The target is a CRISPR type III-associated protein domain-containing protein from Pseudonocardiales.

Target sequence: MPATRLIFEVTFHGPVRVGRGRAGVGVDDTVDPDVIVPGSSLKGLMRAEAAVLFGGRQADLVGEVFGTARQPSPWHWNDIRADSTAENLVRSGARIRVDSTSGSTVDGGLFSAEYRWPRTARFAVQRFAALTDEDSERHEVLLWVAALSVHSVGADRNRGYGWVDVRRVGAEPDEVFLARVANVLGVRS

Starting minibinder sequence: MDARRRRRALERLMDIFDEFAEREIRKRAGDGEYSERILKALEELREAFEEIEEEYEEEERRR

Here is the predicted structure of the unmutated complex.
Amino acid sequence: MPATRLIFEVTFHGPVRVGRGRAGVGVDDTVDPDVIVPGSSLKGLMRAEAAVLFGGRQADLVGEVFGTARQPSPWHWNDIRADSTAENLVRSGARIRVDSTSGSTVDGGLFSAEYRWPRTARFAVQRFAALTDEDSERHEVLLWVAALSVHSVGADRNRGYGWVDVRRVGAEPDEVFLARVANVLGVRS
Amino acid sequence: MDARRRRRALERLMDIFDEFAEREIRKRAGDGEYSERILKALEELREAFEEIEEEYEEEERRR
Repeated sequence: MPATRLIFEVTFHGPVRVGRGRAGVGVDDTVDPDVIVPGSSLKGLMRAEAAVLFGGRQADLVGEVFGTARQPSPWHWNDIRADSTAENLVRSGARIRVDSTSGSTVDGGLFSAEYRWPRTARFAVQRFAALTDEDSERHEVLLWVAALSVHSVGADRNRGYGWVDVRRVGAEPDEVFLARVANVLGVRS
Repeated sequence: MDARRRRRALERLMDIFDEFAEREIRKRAGDGEYSERILKALEELREAFEEIEEEYEEEERRR
């Protein structure tokens, strides 16, 4: 049965820089301080890995999974939120900690969180549109491989921050999965 | 170059699968049939990656 919801767990090996590190710029006061990594960032990272691995022979499949200007993606990426890991030790006490040197319009009002270290956290990729079983299986393979291939999160992949490992929750690669990857790559004769 | 970046990405992915296969075989130590299926699937996937790399190298050489 093809999956309609894939859950991935990210292990952070160091701190991450989140977005701009402050809220309210684009939407005039809309803030969610609990978002460590936006779903759109996770989607972009996974798309980049998928394009490197599949973009030669299976560029159309990459577009089907992540969307194009003419065809929206049937999948939604959820945010990684701060309330899911050990980083929240202080936060559950109604205390918000930011770098005390970062500056300082934050005292008692808005806050700026430039760095977080959640240790582990989860995000989901959820299908919201209909696919045939065959397409759903091909999408699942590509999403899973793309997630496994993500190795950094945050501002720059080439900098020393944001190193991660990603695994799928509730499923492990097995001989069937490995054969499916080969099939999707299009090299089985 | 694009071909070099792609080769590195494929190699990294194979390392991930090799590590996973080693863990699976260790968890089921003594199940020789399972170990053979995992190793065969890895061999097939490795051959698939090598074929893709050869195709890309030929395209680059042609220009």

Every structure and effect described here comes from computational prediction, and none was measured.

## Step 1: Positions 17 and 42

The starting design, the first baseline, had no reliably modelled position on the target, so its residues had no assignable contacts. With F17→H + L42→M, one in each binder helix, the complex was predicted to form less readily. The variant had no clear placement either, leaving no contacts to explain the loss.

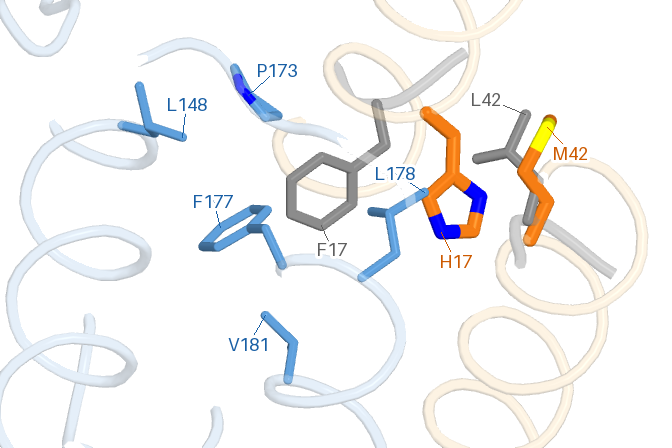
Binder mutations F17→H + L42→M with target L148, P173, F177, L178 and V181, showing old side chains in gray, new ones in orange and target residues in blue. Throughout, dashed lines are the polar contacts of just the one model drawn; some don't hold up in repeat predictions, and the text doesn't count them.

## Step 2: Positions 23 and 38

R23→K + I38→L again changed residues without known partners. The predicted outcome was a gain in binding, and both mutations entered the baseline. The binder now had a defined pose, with L38 against target D174 and E175 and K23 making no consistent contact. Leucine, branching farther from the backbone than isoleucine, may have fitted better, though neither mutation was tested alone.

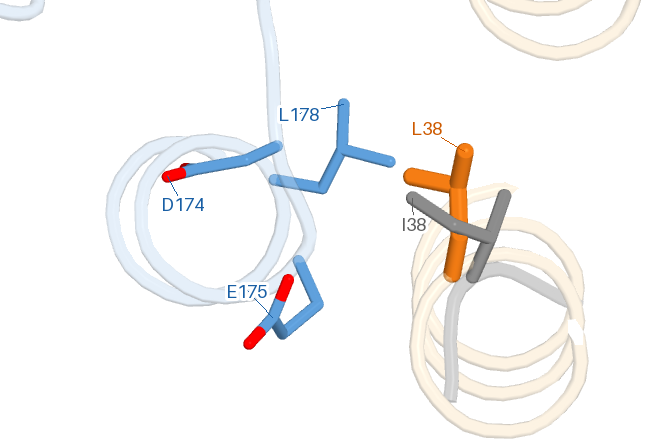
I38→L with target D174, E175 and L178.

## Step 3: Positions 34 and 55

Y34→D + E55→Q replaced a tyrosine that grazed target D174 and E175, and a glutamate salt-bridged to target R57. Predicted affinity fell, and the pose became uncertain. Both changes plausibly worked against the target's charges: aspartate brought negative charge toward an acidic patch, while neutral glutamine could not form the salt bridge.

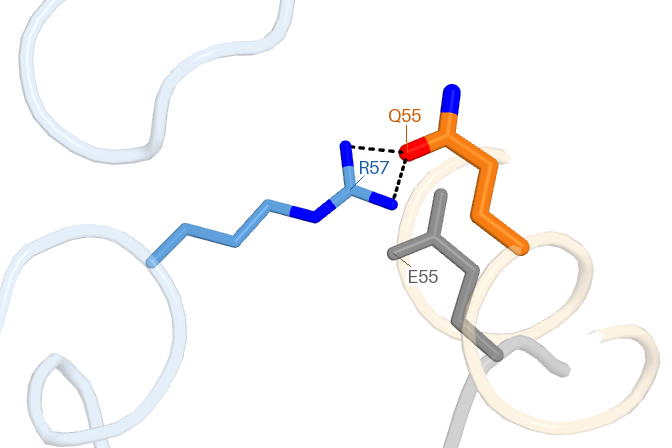
E55→Q with target R57.

## Step 4: Positions 17 and 55

F17→H + E55→F altered the phenylalanine nestled among target L148, P173, F177, L178 and V181, along with the glutamate paired with target R57. The pair was predicted to be detrimental, and no reliable pose remained. Histidine is smaller and more polar than phenylalanine, probably a poor match for that hydrophobic patch, and F55 offered no negative charge.

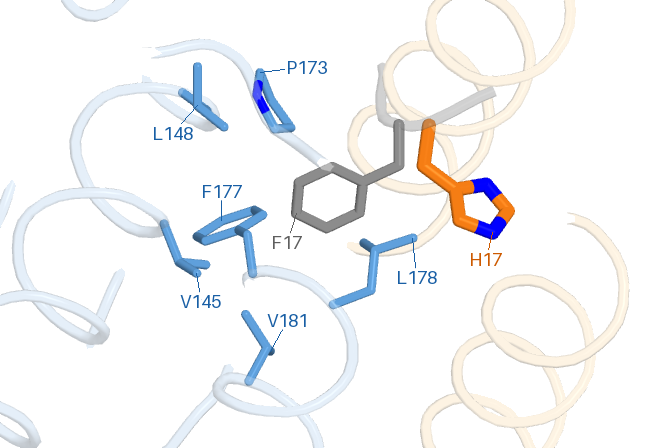
F17→H with target V145, L148, P173, F177, L178 and V181.

## Step 5: Positions 41 and 42

Before A41→Q + L42→W, both residues rested on target L178, and A41 also on target E175. Carrying these mutations, the binder was expected to bind worse than the baseline. It could no longer be placed with confidence, perhaps because larger side chains crowded the closely packed helices.

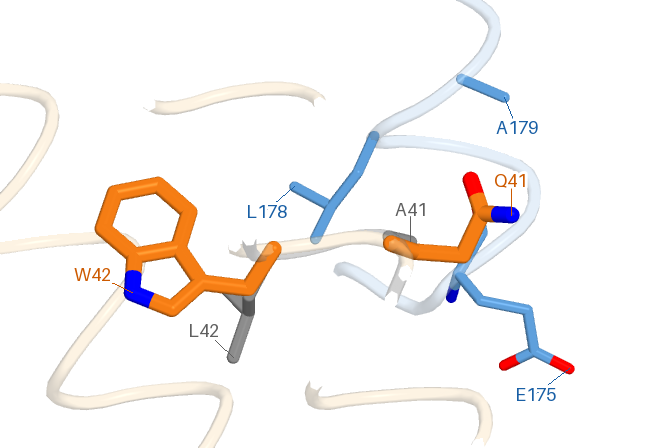
A41→Q + L42→W with target E175, L178 and A179.

## Step 6: Positions 19 and 48

E19→R + A48→V changed a glutamate with no steady partner and an alanine touching target V187. The complex was predicted to form far more readily, and this became the baseline.

V48 packed against target G186, while R19 made no lasting contact. Binder R6 gained hydrogen bonds to the backbone of target A51 and V52, and binder E51 a salt bridge to target R57, although binder L38 and L45 lost some packing. Valine's added bulk may have reseated the binder, or the charge reversal may have helped indirectly.

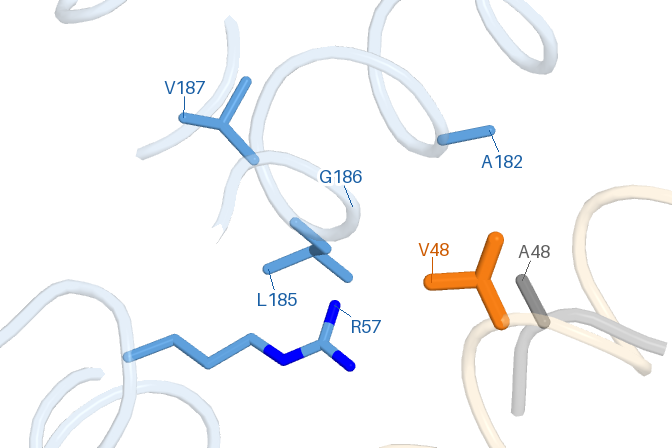
A48→V with target R57, A182, L185, G186 and V187.

## Step 7: Positions 2 and 19

D2→R + R19→E swapped charges at positions with no steady target contact, restoring the original residue at 19. The result was a large predicted loss of binding. Neither new residue engaged the target, and binder R6 lost its hydrogen bond to target A51. The contacts explain little here. R19 may have mattered indirectly, but R2 could also have been responsible.

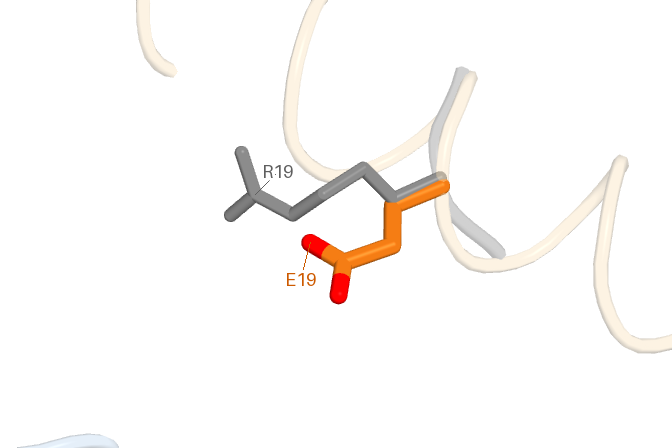
R19→E, with no target residue near enough to be drawn.

## Step 8: Positions 12, 24, 51 and 55

In R12→K + E24→K + E51→L + E55→M, the first two residues had only brushed the target, R12 at E49 and H151, and E24 at P173. Binder E51 and E55 both formed salt bridges with target R57, and E55 also with target R188. Predicted affinity dropped sharply.

K12 had no steady contact, K24 paired with target E172, L51 and M55 packed on target V187, and M55 also on target R57. The new contacts probably could not compensate for leaving the target's arginines without acidic partners.

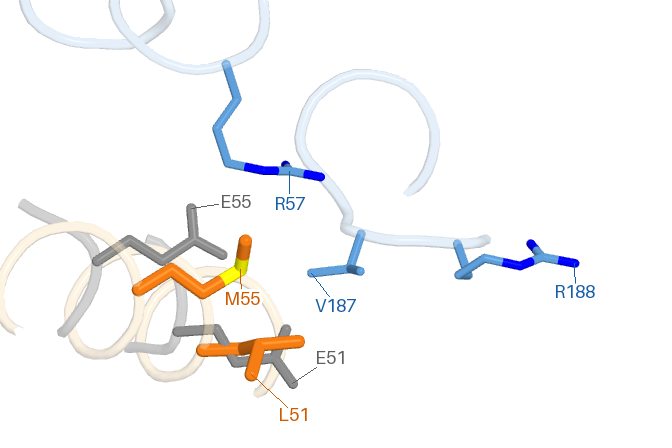
E51→L + E55→M with target R57, V187 and R188.

## Step 9: Positions 10 and 20

L10→F + F20→Y enlarged residues lying on target L53 and P173, respectively. The pair was predicted to be neutral and was not kept. F10 stayed on target L53 and Y20 extended its packing to target E172, but binder R6 and Y56 lost hydrogen bonds to the target's backbone. Gains and losses may have cancelled.

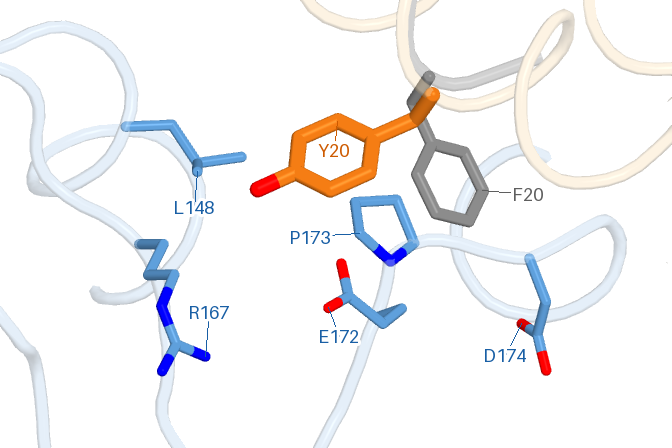
F20→Y with target L148, R167, E172, P173 and D174.

## Step 10: Positions 6 and 20

R6→A + F20→Y replaced the arginine that hydrogen-bonded to target A51 and V52 and packed on the latter, plus the ring on target P173. This binder was expected to bind like the baseline, which stayed in place. A6 only skimmed target V52, Y20 again reached target E172, and binder Y56 moved its backbone hydrogen bond from target L53 to V52. R6's hydrogen bonds therefore seemed dispensable.

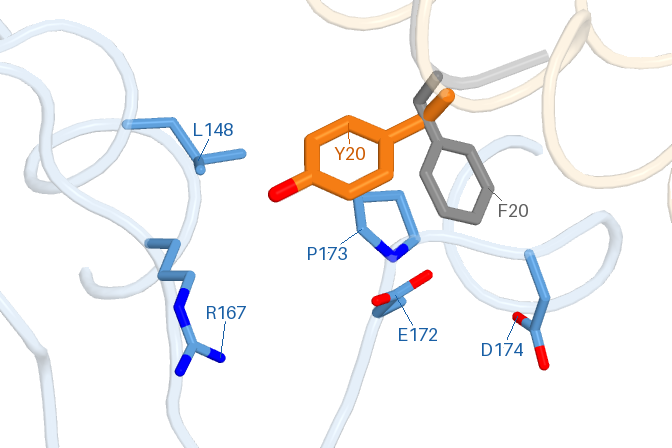
F20→Y beside target E172, P173 and D174, with L148 and R167 also drawn.

## Step 11: Positions 13 and 51

L13→E + E51→K changed a leucine packed on target L53 and V145, and a glutamate paired with target R57. The complex was predicted to form far less readily. E13 kept target L53 and hydrogen-bonded to target S149, while K51 scarcely reached target R57. Burying a carboxylate among hydrophobic residues and facing arginine with lysine were both likely costs.

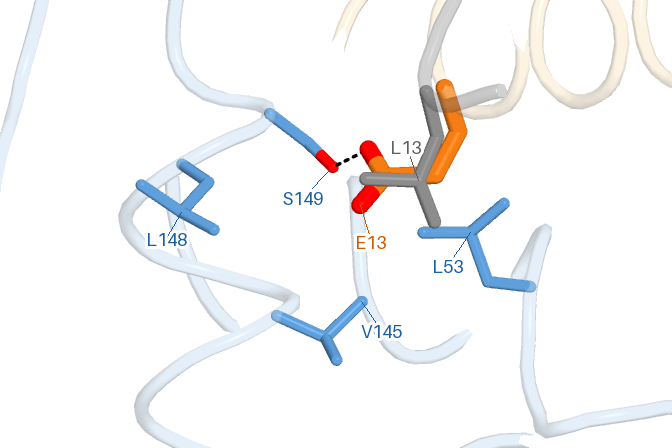
L13→E with target L53, V145, L148 and S149.

## Step 12: Positions 5 and 41

R5→K + A41→F involved an arginine that lightly touched target V52 and the alanine against target E175 and L178. The predicted outcome was a large loss of binding, with no dependable pose. As R5→K was conservative, the likelier cause was a ring forced into alanine's space, consistent with step 5.

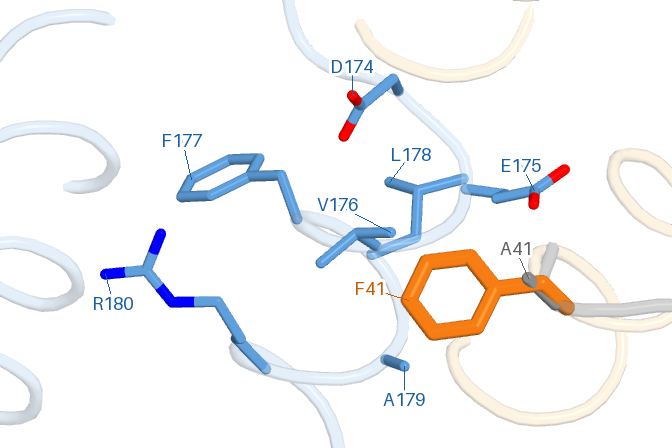
A41→F laid onto the baseline's pose, with target residues D174 through R180.

## Step 13: Positions 17 and 45

Before F17→R + L45→F, F17 lay against target L148, F177 and L178, and L45 against target V181 and A182. Predicted affinity was greatly reduced, and the binder's placement became unclear. Like histidine earlier, arginine probably suited the hydrophobic patch poorly, and F45 may have been too bulky for the target's helix.

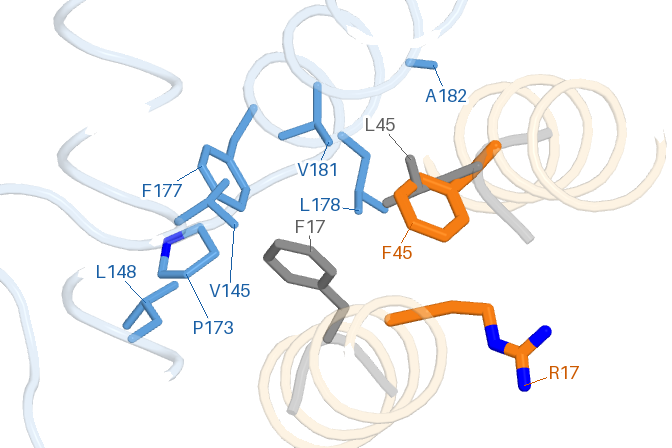
F17→R + L45→F with target V145, L148, P173, F177, L178, V181 and A182.

## Step 14: Positions 5 and 6

R5→E + R6→W replaced both arginines near target V52, including the one bonded to the backbone there and at target A51. The mutations were predicted to be detrimental. Both new residues packed on target V52, and W6 also on target L53, but binder L10 lost target L53 and binder F17 lost target L148. Since alanine had been tolerated at position 6, tryptophan's bulk or the new negative charge seemed more suspect than the missing hydrogen bonds.

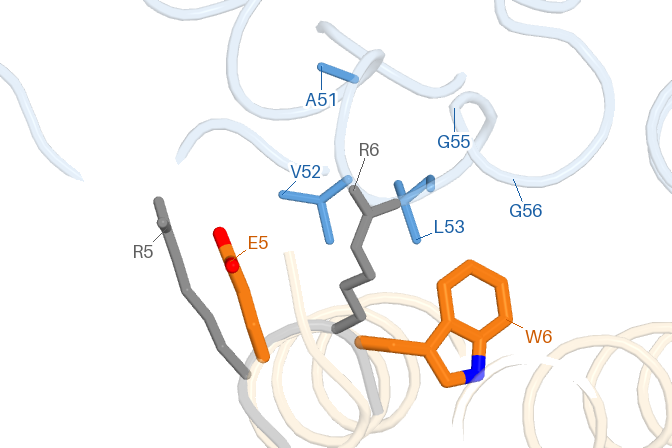
R5→E + R6→W with target A51, V52, L53, G55 and G56.

## Step 15: Positions 6, 10, 27 and 38

R6→A + L10→F + K27→R + L38→Q changed the arginine bonded to target A51 and V52, the leucines on target L53 and E175, and a lysine with no steady partner. The binder was expected to bind better than the baseline, and all four mutations were carried forward.

A6 grazed target V52, F10 retained target L53, and R27 made no consistent contact. Q38 packed on target E175 and hydrogen-bonded to its backbone, while binder R12 gained a salt bridge to target E49. Glutamine's amide plausibly suited that polar edge, although its contribution was not isolated.

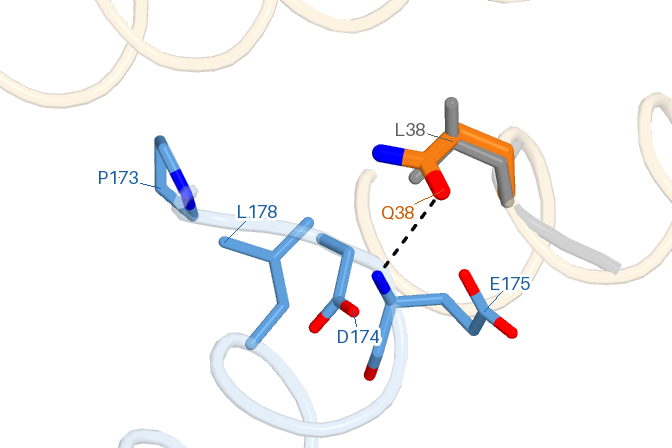
L38→Q with target P173, D174, E175 and L178.

## Step 16: Positions 10 and 20

F10→L + F20→M removed the rings resting on target L53 and on the target's E172–D174 loop. The complex was predicted to form much less readily. L10 still reached target L53, but M20 kept only target P173. Leucine had served at position 10 in earlier baselines, so suspicion fell more on flexible methionine, which covered less of the loop.

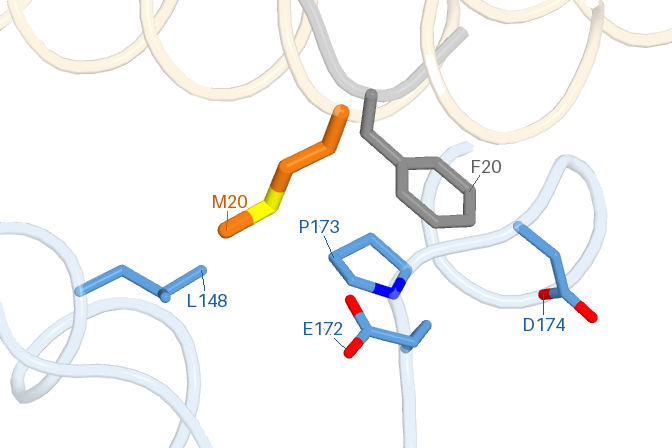
F20→M with target L148, E172, P173 and D174.

## Step 17: Positions 10, 13, 20 and 42

F10→W + L13→M + F20→Y + L42→I reshaped several hydrophobic contacts: F10 with target L53, L13 with target L53, V145 and L148, F20 with target E172–D174, and L42 with target L178. A large loss of binding was predicted.

The pose shifted. M13 reached target F177 and V181, and Y20 hydrogen-bonded to target V166's backbone. However, W10 lost steady contact, I42 hardly met target L178, and binder F17 left target L148 and F177. Y20 had been tolerated twice, suggesting that the other changes, or the combination, spoiled the fit.

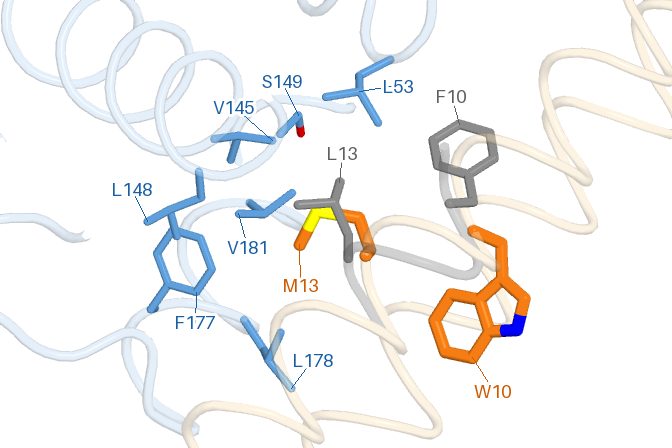
F10→W + L13→M with target L53, V145, L148, S149, F177, L178 and V181.

## Step 18: Positions 9, 20, 51 and 56

Before A9→D + F20→W + E51→D + Y56→V, A9 skimmed target V52 and L53, F20 covered target E172–D174, E51 paired with target R57, and Y56 hydrogen-bonded to the backbone of target V52 and G56. Predicted affinity fell steeply.

D9 pressed on target V52, W20 lost target E172, D51 barely reached target R57, and V56 had no steady partner. Binder Q38 also lost its hydrogen bond. Aspartate apparently kept the charge at 51 without the reach, while valine lacked tyrosine's length and hydroxyl.

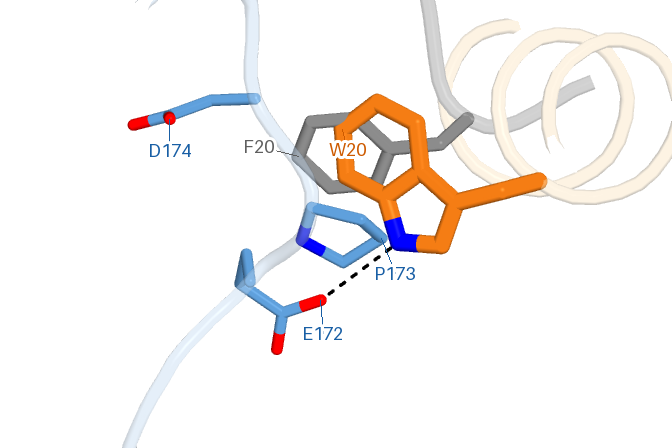
F20→W with target E172, P173 and D174.

## What the predictions favor

The best design came from step 15. It carried R6→A + L10→F + E19→R + R23→K + K27→R + I38→Q + A48→V relative to the start, with far better predicted binding and a confidently modelled interface.

Final sequence: MDARRARRAFERLMDIFDRFAEKEIRRRAGDGEYSERQLKALEELREVFEEIEEEYEEEERRR

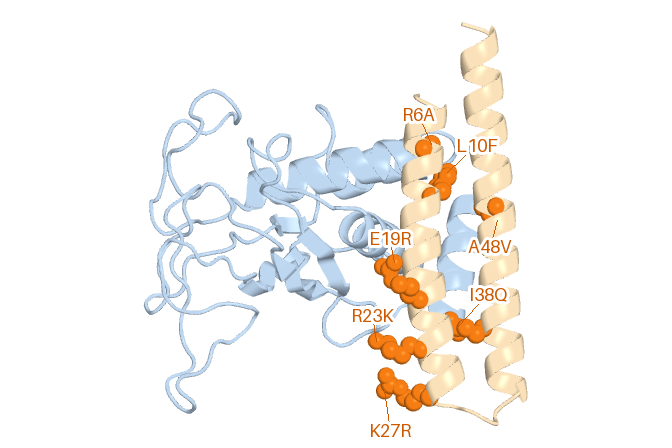
The final complex, with the target pale blue, the binder pale orange and side chains that differ from the start as orange spheres.

Although mutations were only tested in groups, the predictions favor a closely fitted hydrophobic core. Binder F10, L13, I16 and F17 covered the patch formed by target L53, V145, L148, F177 and L178, while F20 laid its ring on the loop around target P173, where tyrosine was also tolerated. Binder A41, L42, L45, V48, F49 and I52 followed the target's helix from E175 to L185.

At the edges, the predictions favor complementary charges and hydrogen bonds: binder E51 and E55 for target R57, with E55 also reaching R188; binder R12 for target E49; binder R37 and Q38 for target E175; and binder Y56 for the backbone of target V52 and G56. Arginine at 19 also seems worth keeping, despite having no steady contact.

They disfavor polar or charged residues at binder positions 13 and 17, extra bulk at 41, 42 and 45, methionine or tryptophan at 20, and shortening, neutralizing or reversing the glutamates at 51 and 55.